The binder, a 78-residue minibinder, covered a surface formed by two helices and neighbouring loops of deoxyribose-phosphate aldolase from Corynebacterium. All structures and binding outcomes described here were computed, not measured.

Target sequence: MKIYRTFLSDGVAVVDLAEENICVLPNRVEIANGDIATFAGFPTGQHHVLVKAAEARLAVEQGARLVIAVPASLGEHELLTEVVTLRQAVAHPATLAVALDTCTLDDDAIAAAAKVICTGGADAVCSGVYESRAAAHIALDGILPIIAIGPTPDHAVGADIWLATS

Starting binder sequence: GLSDFFIDFLLENALGNPELKYNNAELFQHVQEIEATLTPEEEVEALEQYYEDNKDDYSEIQKSFHLKFIEDYKEYIQ

Here is the predicted structure of the unmutated complex.
Amino acid sequence: MKIYRTFLSDGVAVVDLAEENICVLPNRVEIANGDIATFAGFPTGQHHVLVKAAEARLAVEQGARLVIAVPASLGEHELLTEVVTLRQAVAHPATLAVALDTCTLDDDAIAAAAKVICTGGADAVCSGVYESRAAAHIALDGILPIIAIGPTPDHAVGADIWLATS
Amino acid sequence: GLSDFFIDFLLENALGNPELKYNNAELFQHVQEIEATLTPEEEVEALEQYYEDNKDDYSEIQKSFHLKFIEDYKEYIQ
């Protein structure tokens, strides 16, 4: 399982660990070192898709290798349109993931959204922040690689990538 | 328009199929560019040319998928 040290707050912590995987918010990508993951549209996704695409594109230009986008809608047409647009902004070989707020979704809704995300060309799905329900990762399993976020390994059960917040 | 038609086409024909996911964003970008400037008949010609220019990079499943998209759009605009 690949592990990122994750900094979701505006702290004074400067990470200078060139051999580490780190996750920072978009405004810190330029000053981060290592294998960098970041977000686009975090935390709510309630932004125009072109604004999120610009945030993602800039992050990749500044050295991010993984961008986790937060969608505005789970309607199939709107979600697929967003994912293809974000995939253009996060050009290969950079990795695009799309977040789902799995805490608020049943298993069928999780699987349906993940299939749309896959069709749009994303490389991974990120479960809800601090998702602790192993059943949410089971619903995602076999569709795309799974990213989990949380302070303990319990949040990463069944995930391929762990954004460790502590 | 052509962009909405393409999104609906993906939902109907490609949903959940990993063999058909990897160039959808690139094709969508091309679709948006030609939709901004061309008539529907000119769009069909541009889509056919794009297919001819890129088909050597496609698997047999991807070729069939692209040709179905072009044929379905040709019927749609008639």

Each step made one change to the current lead, the best binder up to that point, beginning with the starting design.

The first step, p.Phe28Ile, replaced an aromatic residue in the binder's second helix that rested against target Val84. According to the prediction, the change made the binder far worse at holding the target, and it was discarded. The variant could not be placed reliably on the target, suggesting that the smaller, branched isoleucine could not supply the ring's broad packing surface.

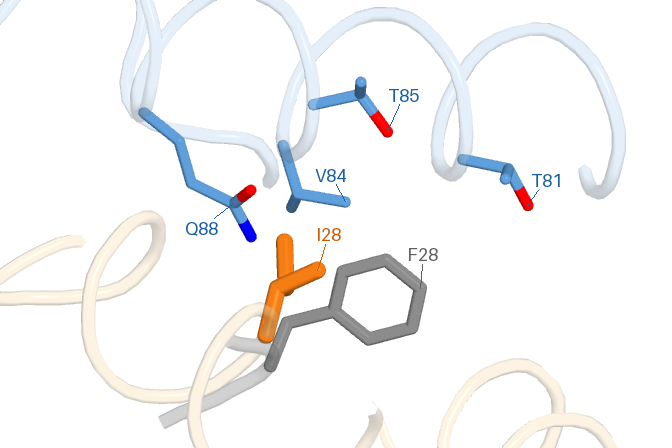
The p.Phe28Ile variant is laid onto the earlier design's pose, with the old side chain in gray, the new one in orange and target Thr81, Val84, Thr85 and Gln88 in blue. Dashes in these pictures mark polar contacts in a single prediction; the text goes by what most predictions agree on, which may be fewer bonds.

The second step, p.Lys21Tyr, altered a binder loop residue that lay against target Cys118. Predicted affinity declined, so lysine stayed. Tyrosine touched target Cys118, Thr119 and Gly121, while binder Gln32 lost its hydrogen bond to target Gln88. The rigid ring may have fitted less comfortably than a flexible lysine, despite its wider contact.

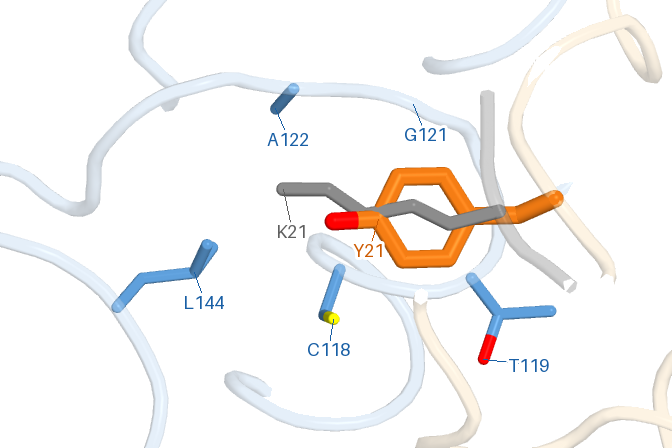
The p.Lys21Tyr change is shown with target Cys118, Thr119, Gly121, Ala122 and Leu144.

In the same loop, p.Gly16Arg replaced a glycine that only grazed target Lys115 and Thr119. The change disfavored binding in the model and was dropped. Arginine found no lasting partner, although binder Lys21 now reached target Gly121 and binder Tyr22 reached target His92. The loop may have needed glycine's backbone freedom.

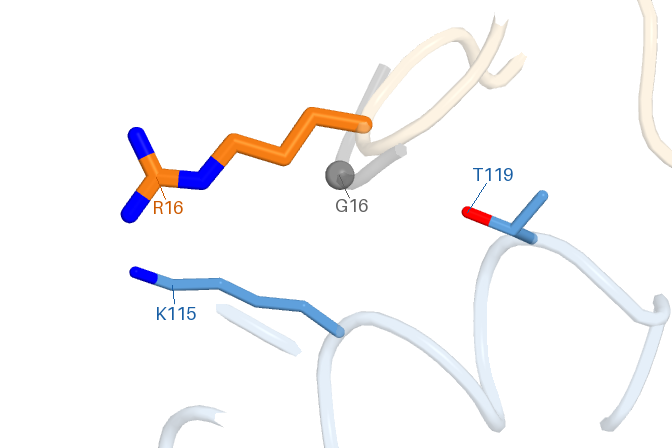
The p.Gly16Arg change is shown beside target Lys115 and Thr119.

The fourth step, p.Pro18Lys, changed a binder loop residue that had no consistent contact with the target. In the prediction, the variant looked like a better binder than the current lead and took its place. Lys18 hydrogen-bonded to the backbone of target Gly142 and Ile143 and leaned on Ile143, while binder Gly16 gained a backbone-to-backbone hydrogen bond with target Lys115. Lysine's long chain and terminal amine probably suited the carbonyls of this target loop, and removing proline may also have let the binder loop settle.

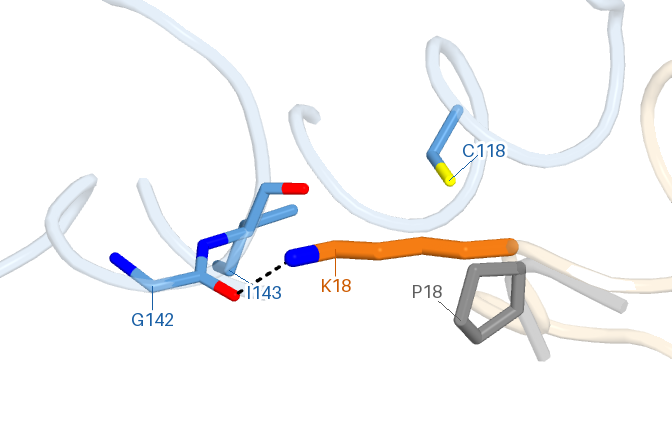
The p.Pro18Lys change is shown with target Cys118, Gly142 and Ile143.

Next, p.Ala14Met enlarged a binder loop residue whose backbone hydrogen-bonded to target Thr119. Against the current lead, the variant lost on predicted affinity and was set aside. Methionine kept that bond but added no contact of its own. Binder Lys18 gained packing against target Cys118, and binder Tyr22 a hydrogen bond to target Asp123, so the contacts did not explain the decline.

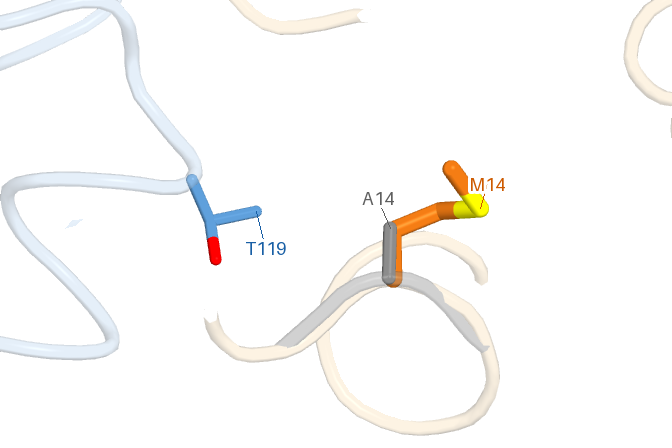
The p.Ala14Met change is shown next to target Thr119.

The sixth step, p.Leu10Ile, reshaped a residue in the binder's first helix that sat against target Leu80. The variant was predicted to lose affinity and was not kept. Isoleucine still met Leu80, but the backbone hydrogen bonds from binder Ala14 and Gly16 to target Thr119 and Lys115 disappeared, as did the packing of binder Lys18 against target Ile143. Branching closer to the backbone may have displaced the following loop.

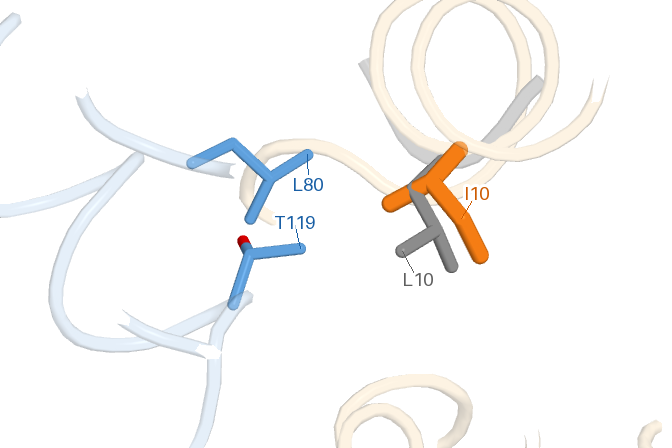
The p.Leu10Ile change is shown with target Leu80 and Thr119.

In the binder's second helix, p.Asn24Gln lengthened a side chain that hydrogen-bonded to the backbone of target Thr119. By the prediction, this left the binder far worse at holding the target, and asparagine was retained. No dependable bound arrangement emerged. Because both residues carry an amide, the result suggested that its exact reach mattered.

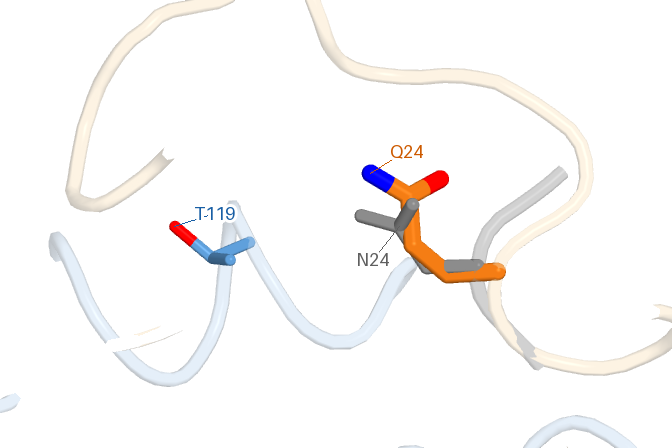
The p.Asn24Gln change is shown beside target Thr119.

Further along that helix, p.Thr37Val replaced a residue with no stable target contact. Computed affinity improved, and the variant, which also carried Lys18, became the current lead. Valine made no stable contact either, leaving the gain unexplained by the interface. Exchanging a hydroxyl for a methyl group may have benefited the binder's own fold.

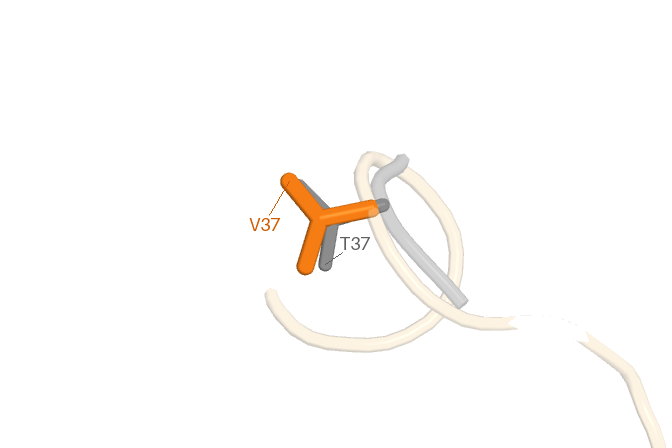
The p.Thr37Val change is shown, with no target residue near enough to draw.

The ninth step, p.Asn24Leu, again replaced the binder asparagine bonded to the backbone of target Thr119. This change strongly disfavored modelled binding and was rejected. Leucine, whose side chain cannot hydrogen-bond, only brushed target Val84 and Thr119. Binder Lys21 also lost its packing against target Cys118 and Thr119 and its bond to the backbone of target Ala122. Taken with the glutamine result, this implied that the position needed both polarity and short length.

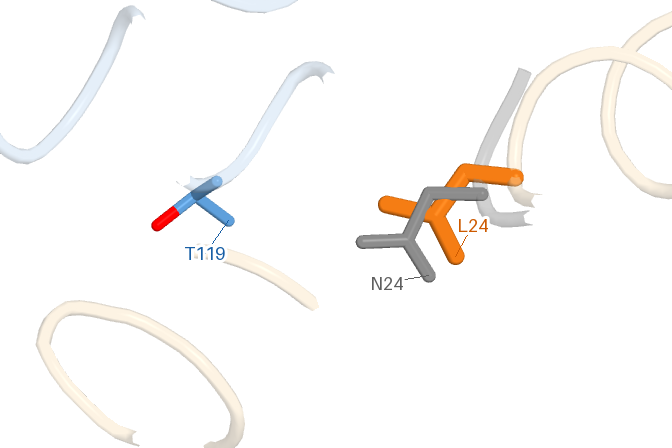
The p.Asn24Leu change is shown with target Thr119.

In the binder's first helix, p.Leu11Ser replaced a leucine nestled against target Glu76, His77 and Leu80. In the model, the variant looked like a worse binder than the current lead, which stood. Serine hydrogen-bonded to Glu76 but gave up the packing. Binder Leu15 traded target Lys115 for Thr119, binder Gln32 gained a hydrogen bond to target Gln88, and binder Asp4 lost one to target His77. The new polar contacts apparently did not repay the lost hydrophobic burial.

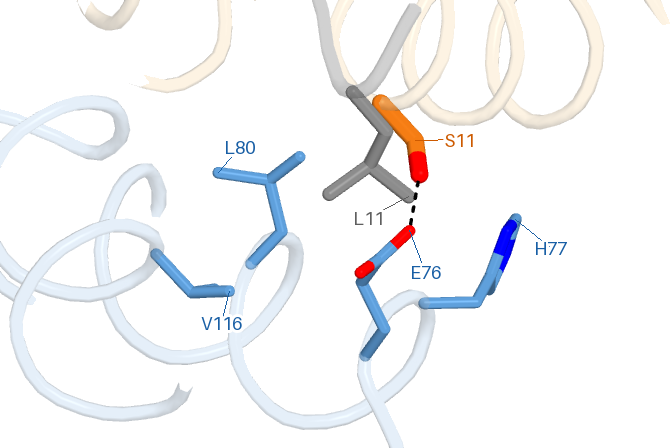
The p.Leu11Ser change is shown with target Glu76, His77, Leu80 and Val116.

The eleventh step repeated p.Lys21Tyr, now in a binder whose Lys21 lay against target Cys118 and Thr119 and hydrogen-bonded to the backbone of target Ala122. The variant lost heavily to the current lead on predicted affinity and was discarded. Tyrosine touched only target Gly121. Binder Lys18 lost its bond to target Gly142 and its packing against Ile143, and binder Asp4 lost its bond to target His77. The ring again seemed a poor fit, perhaps costing more because the loop now had more to lose.

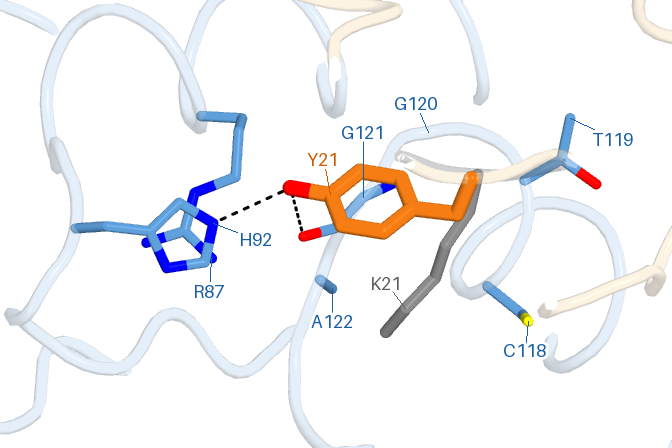
The p.Lys21Tyr change is shown with target Arg87, His92 and Cys118 through Ala122.

The twelfth step, p.Ile7Val, shortened a residue in the binder's first helix that contacted target His77, Leu80 and Thr81. The variant was expected to lose affinity, so isoleucine remained. Valine kept the contacts with His77 and Leu80 but no longer reached Thr81, which probably left the two helices less snugly packed.

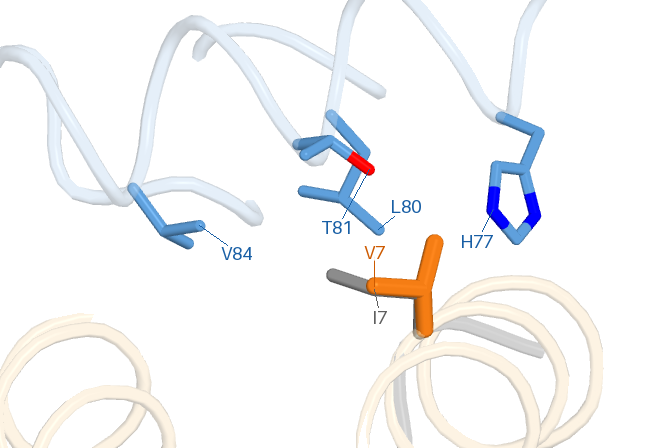
The p.Ile7Val change is shown with target His77, Leu80, Thr81 and Val84.

One helical turn earlier, p.Asp4Leu replaced a binder aspartate that both touched and hydrogen-bonded to target His77. According to the prediction, the binder became far worse at holding the target, and the change was dropped. Leucine made no persistent contact. Binder Ala25 lost its contacts with target Val84 and Gln88, and binder Lys21 lost target Thr119, although binder Lys18 gained packing against target Cys118 and binder Gln32 a bond to target Gln88. The polar pairing with His77 may have helped to align the wider interface.

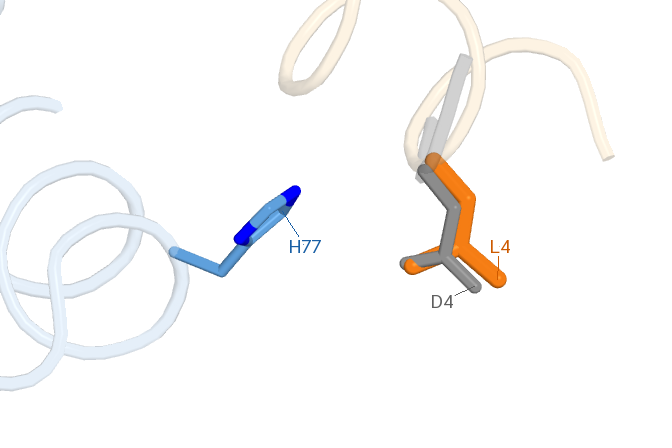
The p.Asp4Leu change is shown beside target His77.

The fourteenth step, p.Phe65Leu, altered a residue in the binder's fourth helix that had no regular contact with the target. Predicted affinity improved, and the variant became the current lead, retaining Lys18 and Val37. Leu65 also stayed clear of the target, while binder Leu11 gained contact with target Val116 and binder Lys21 lost contact with target Thr119. The effect was presumably indirect, perhaps through repacking of the binder's helices.

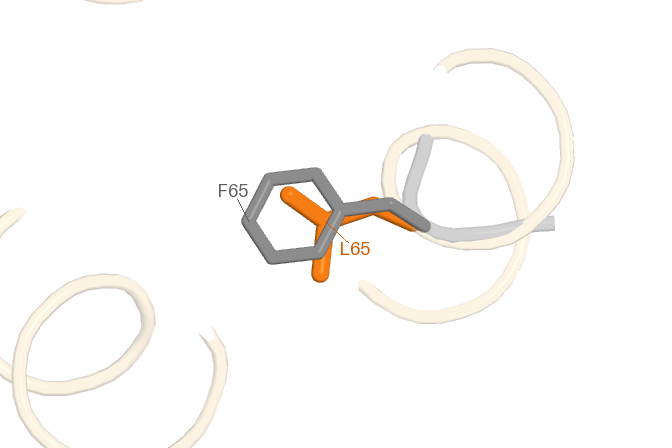
The p.Phe65Leu change is shown, with no target residue within drawing range.

In the binder's second helix, p.Gln29Arg replaced a glutamine that rested against target Gln88. The change strongly disfavored computed binding and was not adopted. Arginine held no steady contact, and the binder shifted on the target. A longer, positively charged side chain may have been hard to accommodate against a target helix that carries Arg87.

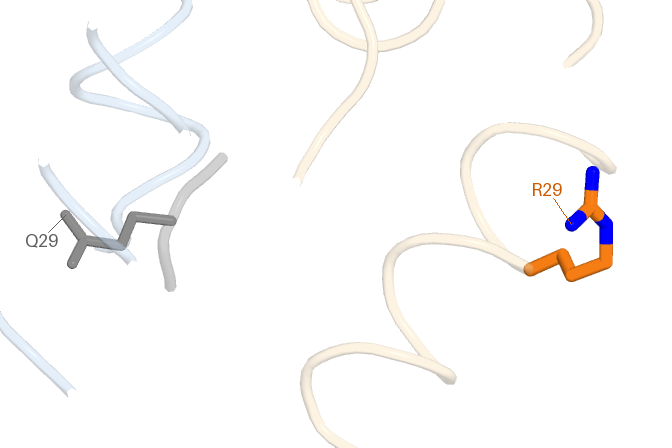
The p.Gln29Arg change is shown with the old binder laid onto the new pose and no target residue close enough to draw.

The best design overall combined p.Pro18Lys, p.Thr37Val and p.Phe65Leu. It was predicted to bind far better than the starting design, and its interface was modelled with confidence.

Final binder sequence: GLSDFFIDFLLENALGNKELKYNNAELFQHVQEIEAVLTPEEEVEALEQYYEDNKDDYSEIQKSLHLKFIEDYKEYIQ

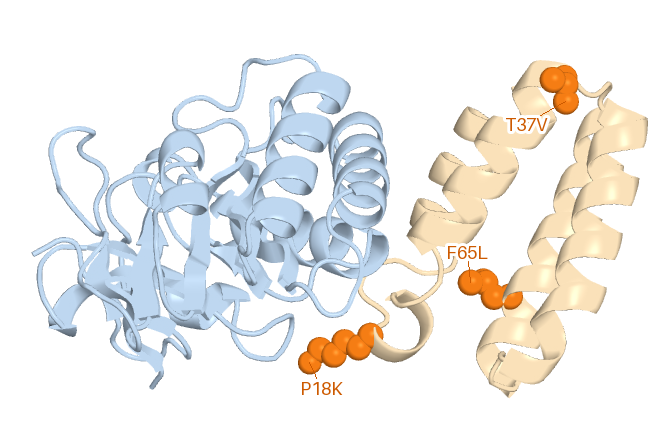
The whole final complex is shown with the target in pale blue, the binder in pale orange and the side chains that differ from the start as orange spheres.

Overall, the predictions favored a binder that laid hydrophobic side chains along the target's helices. Binder Ile7, Leu10 and Leu11 gathered around target Leu80, binder Leu11 and Leu15 covered target Val116, and binder Ala25 and Phe28 covered target Val84. Shape appeared to matter as well as hydrophobicity, with isoleucine preferred at position 7, leucine at 10 and 11, and the aromatic ring at 28.

Around this core, the predictions favored precisely placed polar groups: binder Asp4 at target His77, the short amide of binder Asn24 at the backbone of target Thr119, and neutral binder Gln29 at target Gln88. In the binder loop they favored small residues at 14 and 16, whose backbones bonded to target Thr119 and Lys115, and flexible lysines at 18 and 21. In the final design, Lys18 reached target Gly142 and Ile143, while Lys21 bonded to the backbone of target Ala122 and formed a salt bridge with target Asp123. Away from the interface, binder Val37 and Leu65 were preferred for reasons that remained uncertain.

The predictions argued against shrinking or rebranching the hydrophobic contact residues and against adding bulk at binder positions 14, 16 or 21. Along with tyrosine at 21 in the later lead, the costliest predicted changes were those that replaced binder Asp4, Asn24, Phe28 or Gln29.